# Reading a nanobody interface on a HypC-family chaperone

A tyrosine, with its broad ring and polar tip, stands on a helix in the binding site of our target, a HypC/HybG/HupF family hydrogenase formation chaperone from a Candidatus Bathyarchaeota archaeon. The binder is a nanobody with three variable loops, CDR1 to CDR3. All structures and binding effects here are predictions, with no experiment behind them.

Target: MCWGVPARVLKLEKFKALVDFGGGIEREVLVAVEDLKVGDYVIVHAGIAISKIDKEEALKVLEAYMDMTIQLAREDGLNEEDVKQYYRELMSEISGGINHE

Starting nanobody: EVQLVESGGGLVRAGGSLRLSCAASLRSRLFQLITFGWFRQDPGKEREFVAAIIALIDDTSYPDSVKGRFTISKDNARNAVYLQMNNLKPEDTAVYYCAVSLGPVPREDGFQYWGQGTQVTVSS

Numbering is sequential along each chain and follows no antibody scheme. The tyrosine is target Tyr86, which lies against CDR3. CDR1 faces the target helix carrying Leu72 and Asp76, while CDR2 meets the strand residues Val5 and Phe21. Every substitution is in the nanobody, and each mutant is compared with the parent sequence, the best design up to that point.

## Val30 and Arg60

With valine in place of Leu30 and arginine in place of Thr60, the mutant is predicted to perform on a par with the parent sequence, which stays. In CDR1, the shorter valine keeps target Leu72 but no longer reaches Asp76. Arg60, in CDR2, finds no lasting partner.

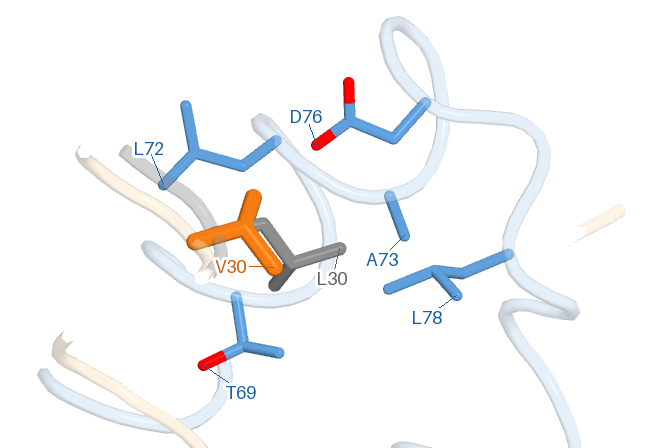
Valine in place of Leu30 near target Leu72 and Asp76, with the old side chain gray, the new one orange and target residues blue. These views use one predicted model apiece and draw its polar contacts as dashes; the text counts only contacts that most of the models share.

## Phe26, Phe105 and Phe113

With phenylalanine in place of Leu26, Val105 and Tyr113, predicted affinity hardly moves, and none is kept. Phe26 rests on target Asp76. Phe105 leaves target Phe21 and Ile25 for Gly23, Glu89 and Glu93. Lacking a hydroxyl, Phe113 trades a hydrogen bond to target Asp82 for contact with Leu78. Gains and losses may cancel.

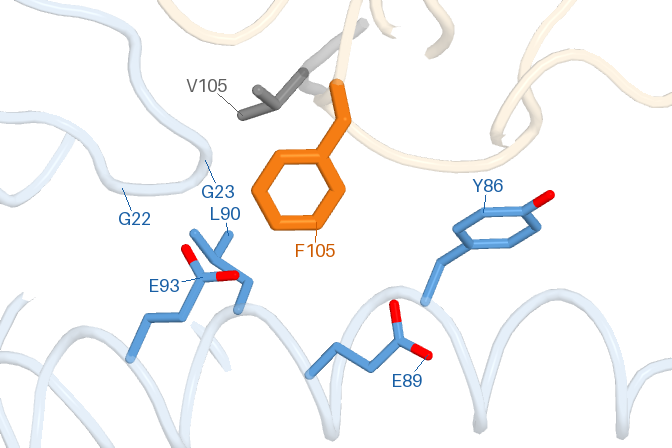
Phenylalanine in place of Val105 near target Gly23 and Glu89, with the old binder laid onto the new pose.

## Leu57, Val103 and Ser105

Leucine in place of Ile57, valine in place of Gly103 and serine in place of Val105 are together likely to benefit binding. As the pose shifts, Leu57 adds target Ile25 to the hydrophobic contacts with Val5 and Phe21. Glycine offered little surface, whereas Val103 packs against target Asp82, Val83 and Tyr86. Ser105 hydrogen-bonds to the backbone of target Gly23. This mutant cannot apportion the credit, and all three enter the parent sequence.

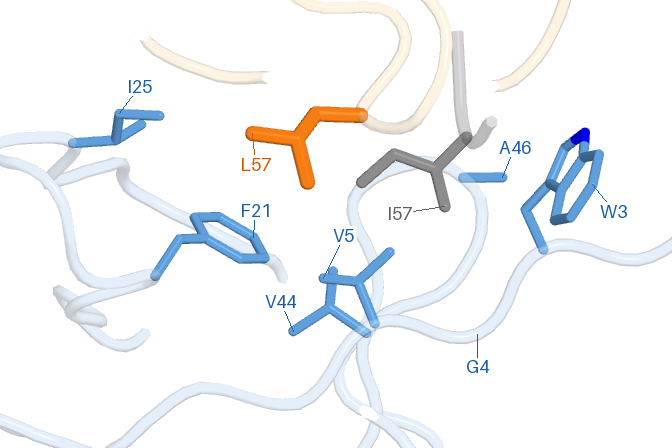
Leucine in place of Ile57 among target Val5, Phe21 and Ile25.

## Asp110

Aspartate in place of Gly110 is predicted to strengthen binding and is carried forward. The glycine only grazed target Asp82, and the aspartate has no steady partner, so direct contacts do not explain the gain. CDR3 may settle differently: Pro104 gains a backbone hydrogen bond to target Tyr86, while Ser105 loses its bond to Gly23.

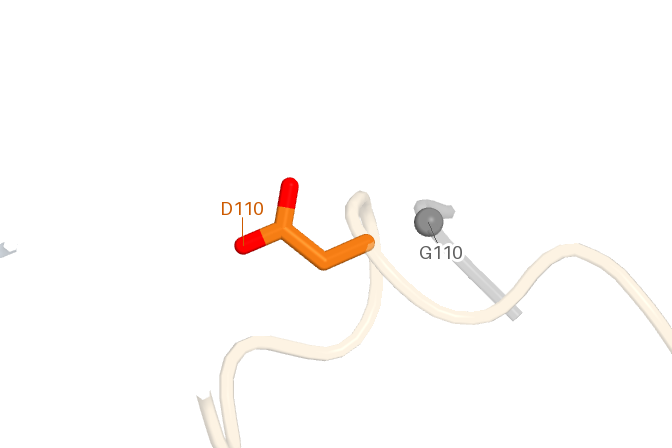
Aspartate in place of Gly110, with no target residue close enough to draw.

## Glu29, Ile33 and Lys105

With glutamate in place of Arg29, isoleucine in place of Leu33 and lysine in place of Ser105, the mutant is expected to perform far worse and is dropped. Glu29 and Ile33 both touch target Met68, but position 33 loses Trp3 and Thr69. Lys105 bonds to target Gly23. The pose shifts, and binder Arg27 loses its hydrogen bonds to Glu75 and Asp76. Reversing a charge near those target acids may contribute.

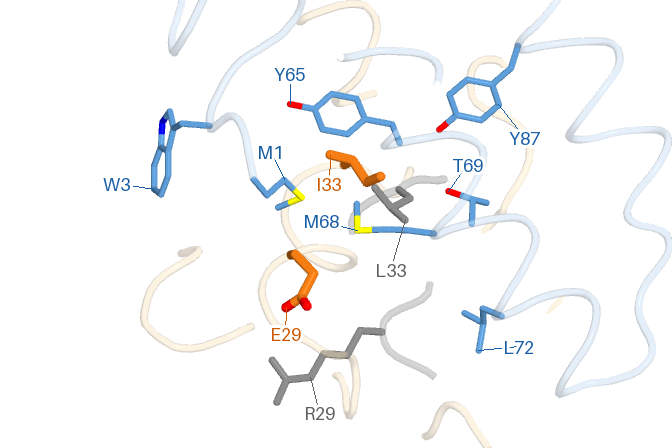
Isoleucine in place of Leu33 and glutamate in place of Arg29 near target Tyr65, Met68 and Leu72.

## Lys27, Ala57 and Asp106

With lysine in place of Arg27, alanine in place of Leu57 and aspartate in place of Pro106, predicted affinity falls steeply, so the parent sequence stands. Lys27 holds target Asp76 but loses the bond to Glu75. Ala57 reaches only target Phe21, and Asp106 gives up the proline's contact with Ile25. Stripping this hydrophobic patch is a plausible cause.

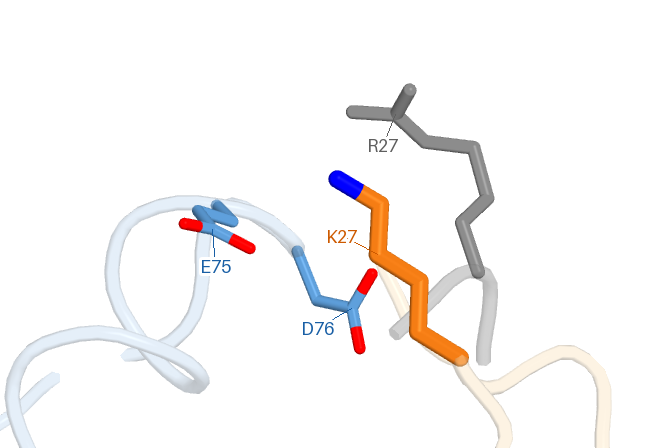
Lysine in place of Arg27 beside target Glu75 and Asp76.

## Asn54

Asparagine in place of Ile54 is likely to be very detrimental to binding and is discarded. The CDR2 isoleucine packs against target Ile25, while the polar amide makes no stable contact. This lone substitution suggests that the position needs a nonpolar surface.

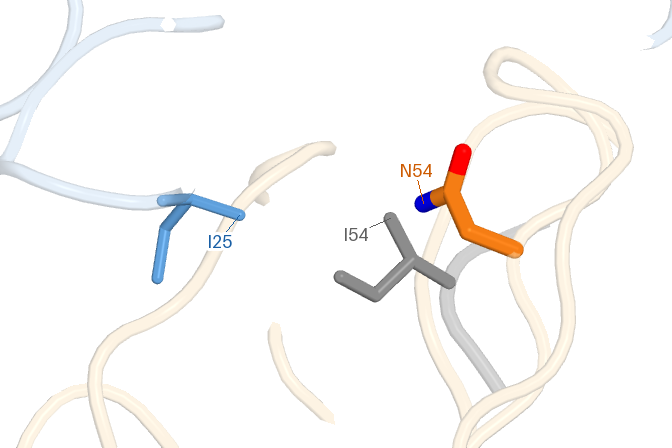
Asparagine in place of Ile54 near target Ile25.

## Arg56 and Tyr112

Arginine in place of Leu56 and tyrosine in place of Gln112 are predicted to weaken binding greatly, and neither is kept. Arg56 retains target Tyr65 and hydrogen-bonds to Thr69 and Tyr87, but abandons Trp3 and Val5. Tyr112 touches target Asp82 without the glutamine's hydrogen bond. New polar bonds may not repay the cost of bringing a charge into hydrophobic surroundings.

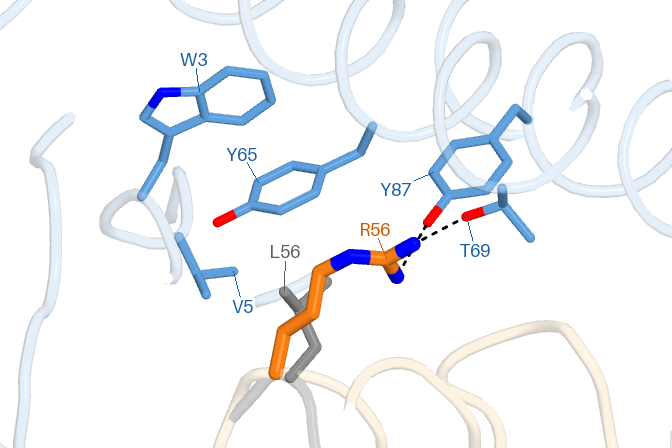
Arginine in place of Leu56 among target Trp3, Val5, Tyr65, Thr69 and Tyr87.

## Ser57 and His113

With serine in place of Leu57 and histidine in place of Tyr113, the modelled mutant performs far worse and is set aside. Ser57 gains a backbone hydrogen bond with target Ala46 but loses Phe21 and Ile25. His113 only brushes target Leu78 and lacks the tyrosine's bond to the Asn79 backbone. Either loss could matter.

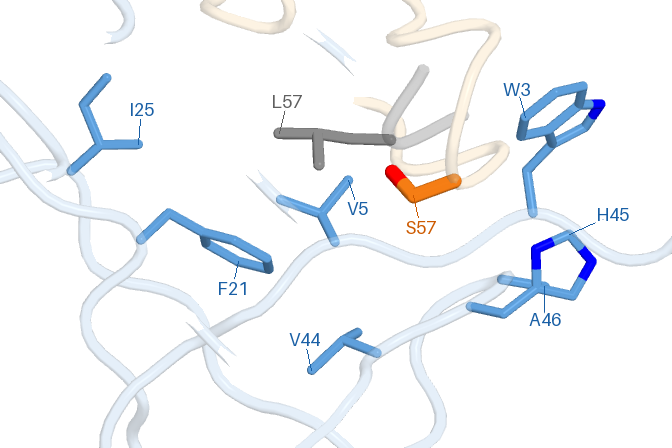
Serine in place of Leu57 near target Val5, Phe21, Ile25 and Ala46.

## Gly103

With glycine in place of Val103, computed affinity drops sharply, so valine stays. The valine's packing against target Val83 and Tyr86 gives way to glancing contact with Tyr86 and Tyr87. This reversal isolates one of the earlier three substitutions and supports its value, probably because valine fills space and restrains the loop.

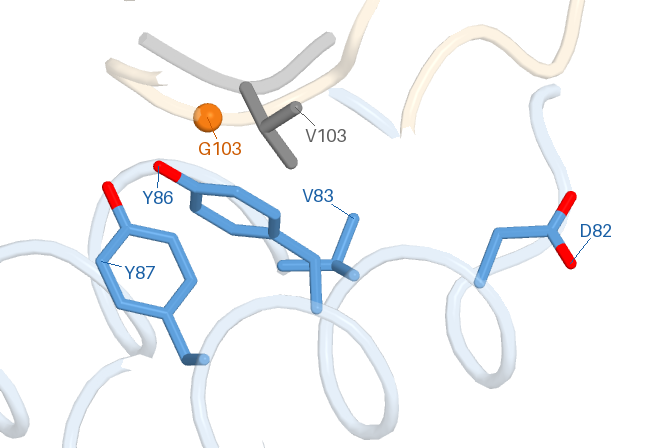
Glycine in place of Val103 near target Val83, Tyr86 and Tyr87.

## Tyr30, Asp102 and Leu112

Tyrosine in place of Leu30, aspartate in place of Leu102 and leucine in place of Gln112 are likely to harm binding severely and are dropped. No reliable pose emerges, so the new contacts are unknown. In the parent sequence, Leu30 meets target Leu72, Leu102 lies against Leu78 and Val83, and Gln112 bonds to Asp82. A carboxylate at 102 would seem ill suited to those nonpolar partners.

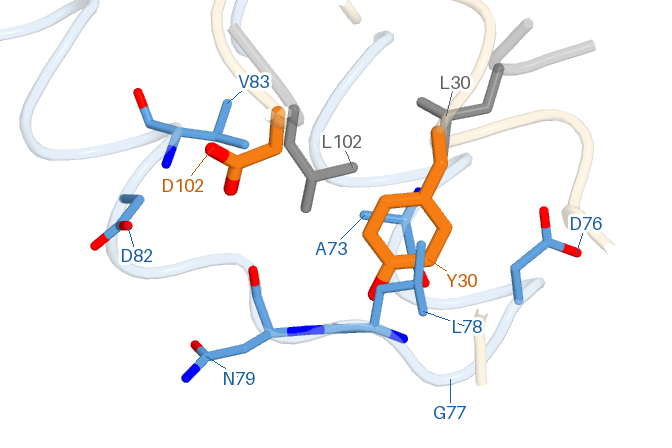
Aspartate in place of Leu102 and tyrosine in place of Leu30, laid onto the earlier pose near target Asp76, Leu78 and Val83.

## Ala34 and Val106

Alanine in place of Ile34 and valine in place of Pro106 are predicted to strengthen binding, and both join the parent sequence. Position 34 has no steady target contact before or after. Val106 keeps target Ile25, adds Gly24 and makes a backbone hydrogen bond with Gly23. Unlike proline, valine has a backbone NH to donate, an attractive explanation, although Ala34 could contribute indirectly.

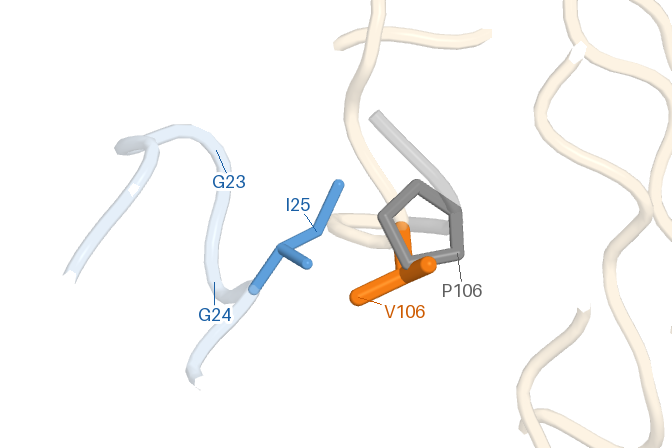
Valine in place of Pro106 beside target Gly23, Gly24 and Ile25.

## Pro101 and Thr106

With proline in place of Ser101 and threonine in place of Val106, the mutant is expected to perform much worse and is not kept. Neither residue at 101 holds the target. Thr106 keeps the bond with target Gly23 and adds one to Gly24, but loses Ile25. Lost hydrophobic packing or a proline-distorted CDR3 could be responsible.

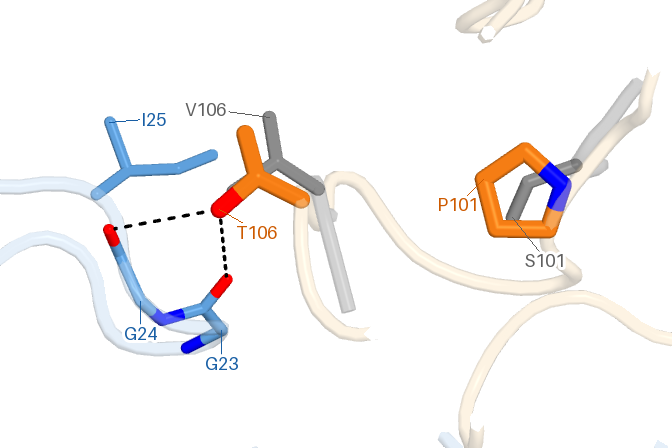
Threonine in place of Val106 and proline in place of Ser101, with target Gly23, Gly24 and Ile25.

## Trp30 and Arg33

With tryptophan in place of Leu30 and arginine in place of Leu33, predicted affinity stays about level, and the parent sequence remains. Trp30 spreads beyond target Leu72 and Asp76 to Thr69, Ala73 and Leu78, and hydrogen-bonds to Asp76. Arg33 leaves target Met68 and Thr69 for Leu72, perhaps offsetting that extra coverage.

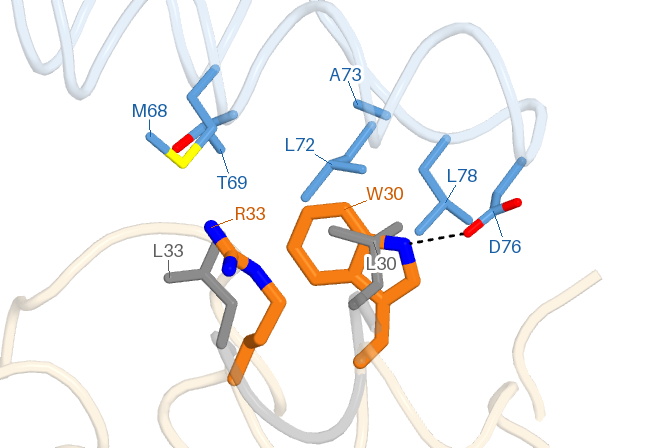
Tryptophan in place of Leu30 and arginine in place of Leu33 along target Met68, Leu72 and Asp76.

## Ser57

Serine in place of Leu57, now alone, is likely to be very damaging to binding, so leucine stays. Steady contact with target Val5, Phe21 and Ile25 disappears. A small polar side chain apparently cannot cover this patch, which could also account for the earlier result with Ser57 and His113.

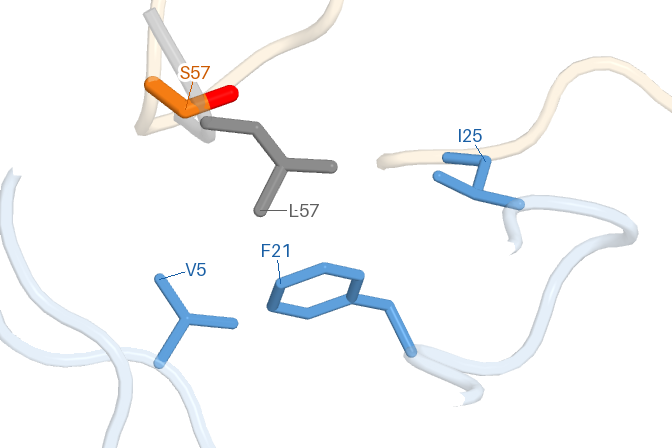
Serine in place of Leu57 facing target Val5, Phe21 and Ile25.

## Tyr61 and Arg112

Tyrosine in place of Ser61 and arginine in place of Gln112 are predicted to leave binding essentially unchanged and are not adopted. Tyr61 reaches target Ile25 and target Arg27, which serine scarcely touched. Arg112 adds a salt bridge to the existing contact with target Asp82. These extra contacts bring no evident gain, perhaps because water competes for the charged groups.

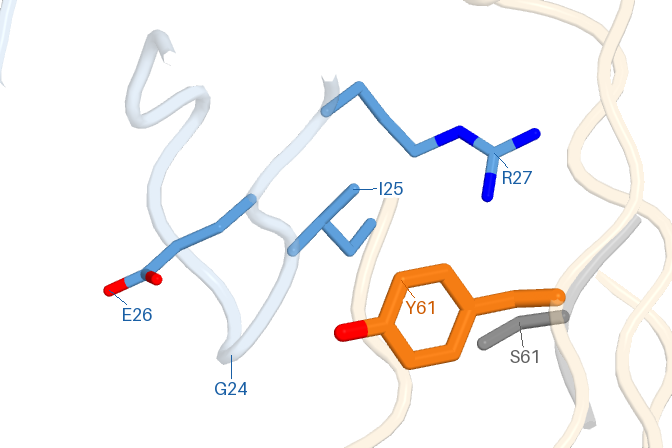
Tyrosine in place of Ser61 near target Ile25 and Arg27.

## Asp57, Leu103 and Tyr107

With aspartate in place of Leu57, leucine in place of Val103 and tyrosine in place of Arg107, the mutant is predicted to perform far worse and is discarded. Its pose is too uncertain to interpret. Charge on the target's Phe21 patch, crowding near Tyr86 and loss of the Arg107 salt bridge to target Glu89 are all possible causes.

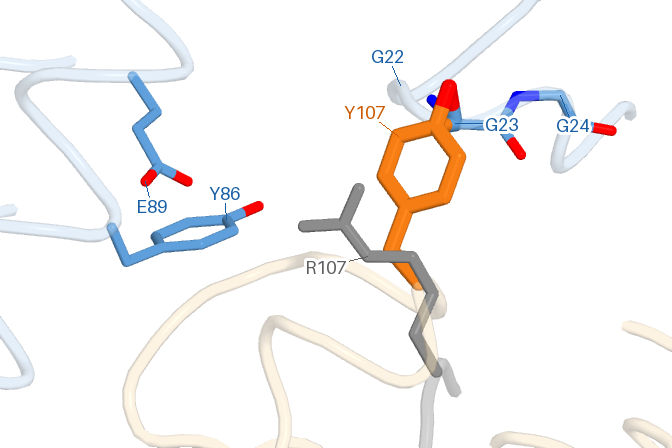
Tyrosine in place of Arg107 near target Gly23, Tyr86 and Glu89.

## Thr54, Ala104 and Asn105

With threonine in place of Ile54, alanine in place of Pro104 and asparagine in place of Ser105, computed affinity falls far, and none is retained. Again there is no dependable pose. The original residues meet target Ile25, Tyr86 and Gly23, respectively. Added polarity at 54 echoes the asparagine mutant, but removing proline may also loosen CDR3.

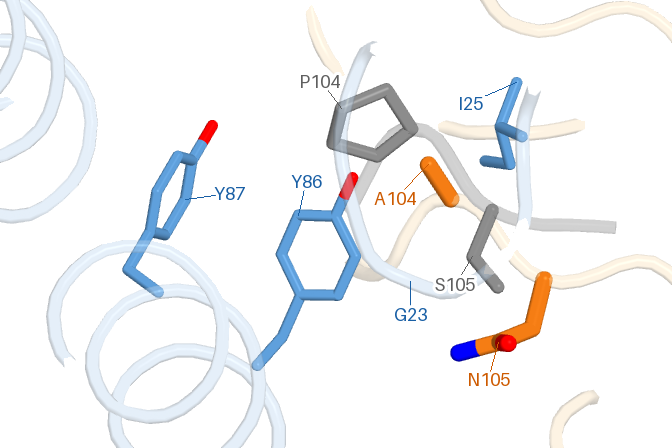
Alanine in place of Pro104 and asparagine in place of Ser105 near target Gly23 and Tyr86.

## Phe30 and Asn113

Phenylalanine in place of Leu30 and asparagine in place of Tyr113 are likely to impair binding greatly and are dropped. Phe30 exchanges target Leu72 for Leu78, while binder Leu33 slips off Met68 and Thr69. Asn113 loses the tyrosine's faint contact with target Leu78 and Asn79. Bulk at 30 was tolerated in the tryptophan mutant, so size alone is an unconvincing explanation.

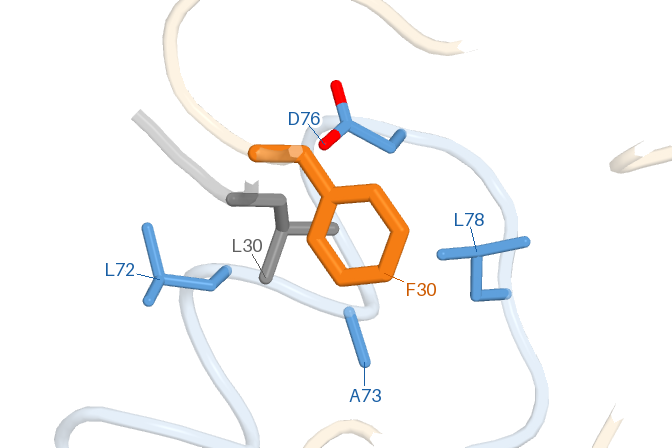
Phenylalanine in place of Leu30 near target Leu72, Asp76 and Leu78.

## What this target wants

The best design carries Ala34, Leu57, Val103, Ser105, Val106 and Asp110. It has a confidently modelled interface and is predicted to bind far better than the starting nanobody.

Final nanobody: EVQLVESGGGLVRAGGSLRLSCAASLRSRLFQLATFGWFRQDPGKEREFVAAIIALLDDTSYPDSVKGRFTISKDNARNAVYLQMNNLKPEDTAVYYCAVSLVPSVREDDFQYWGQGTQVTVSS

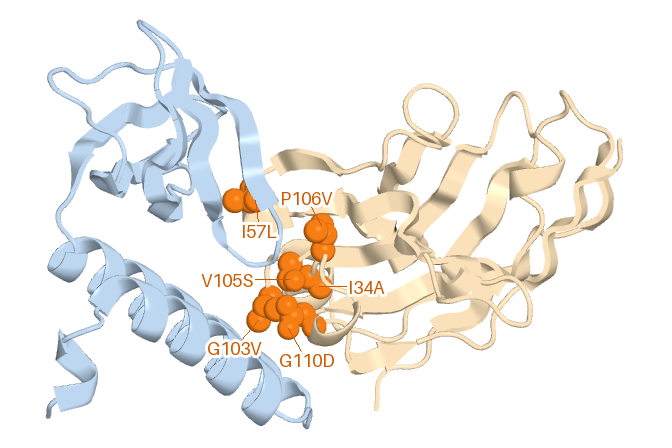
The final complex, with the target pale blue, the binder pale orange and the substituted side chains as orange spheres.

The predictions favor aliphatic side chains at three binder positions, each tested singly: Ile54 against target Ile25, Leu57 across Val5, Phe21 and Ile25, and Val103 against Val83, Tyr86 and Tyr87. They also favor Asp110, for reasons that remain unclear. With less direct support, they favor nonpolar residues at 56, 102 and 106, and hydrogen bonds from positions 104 to 106 to target Tyr86 and Gly23.

Charge appears best placed where it meets an opposite charge: binder Arg27, Arg29 and Arg107 pair with target Asp76, Glu75 and Glu89, and binder Asp59 with target Arg27. Positions 30, 60 and 61 tolerate some variation. The predictions argue against small or polar residues at 54 and 57, glycine at 103 and, more tentatively, trading hydrophobic packing for extra hydrogen bonds.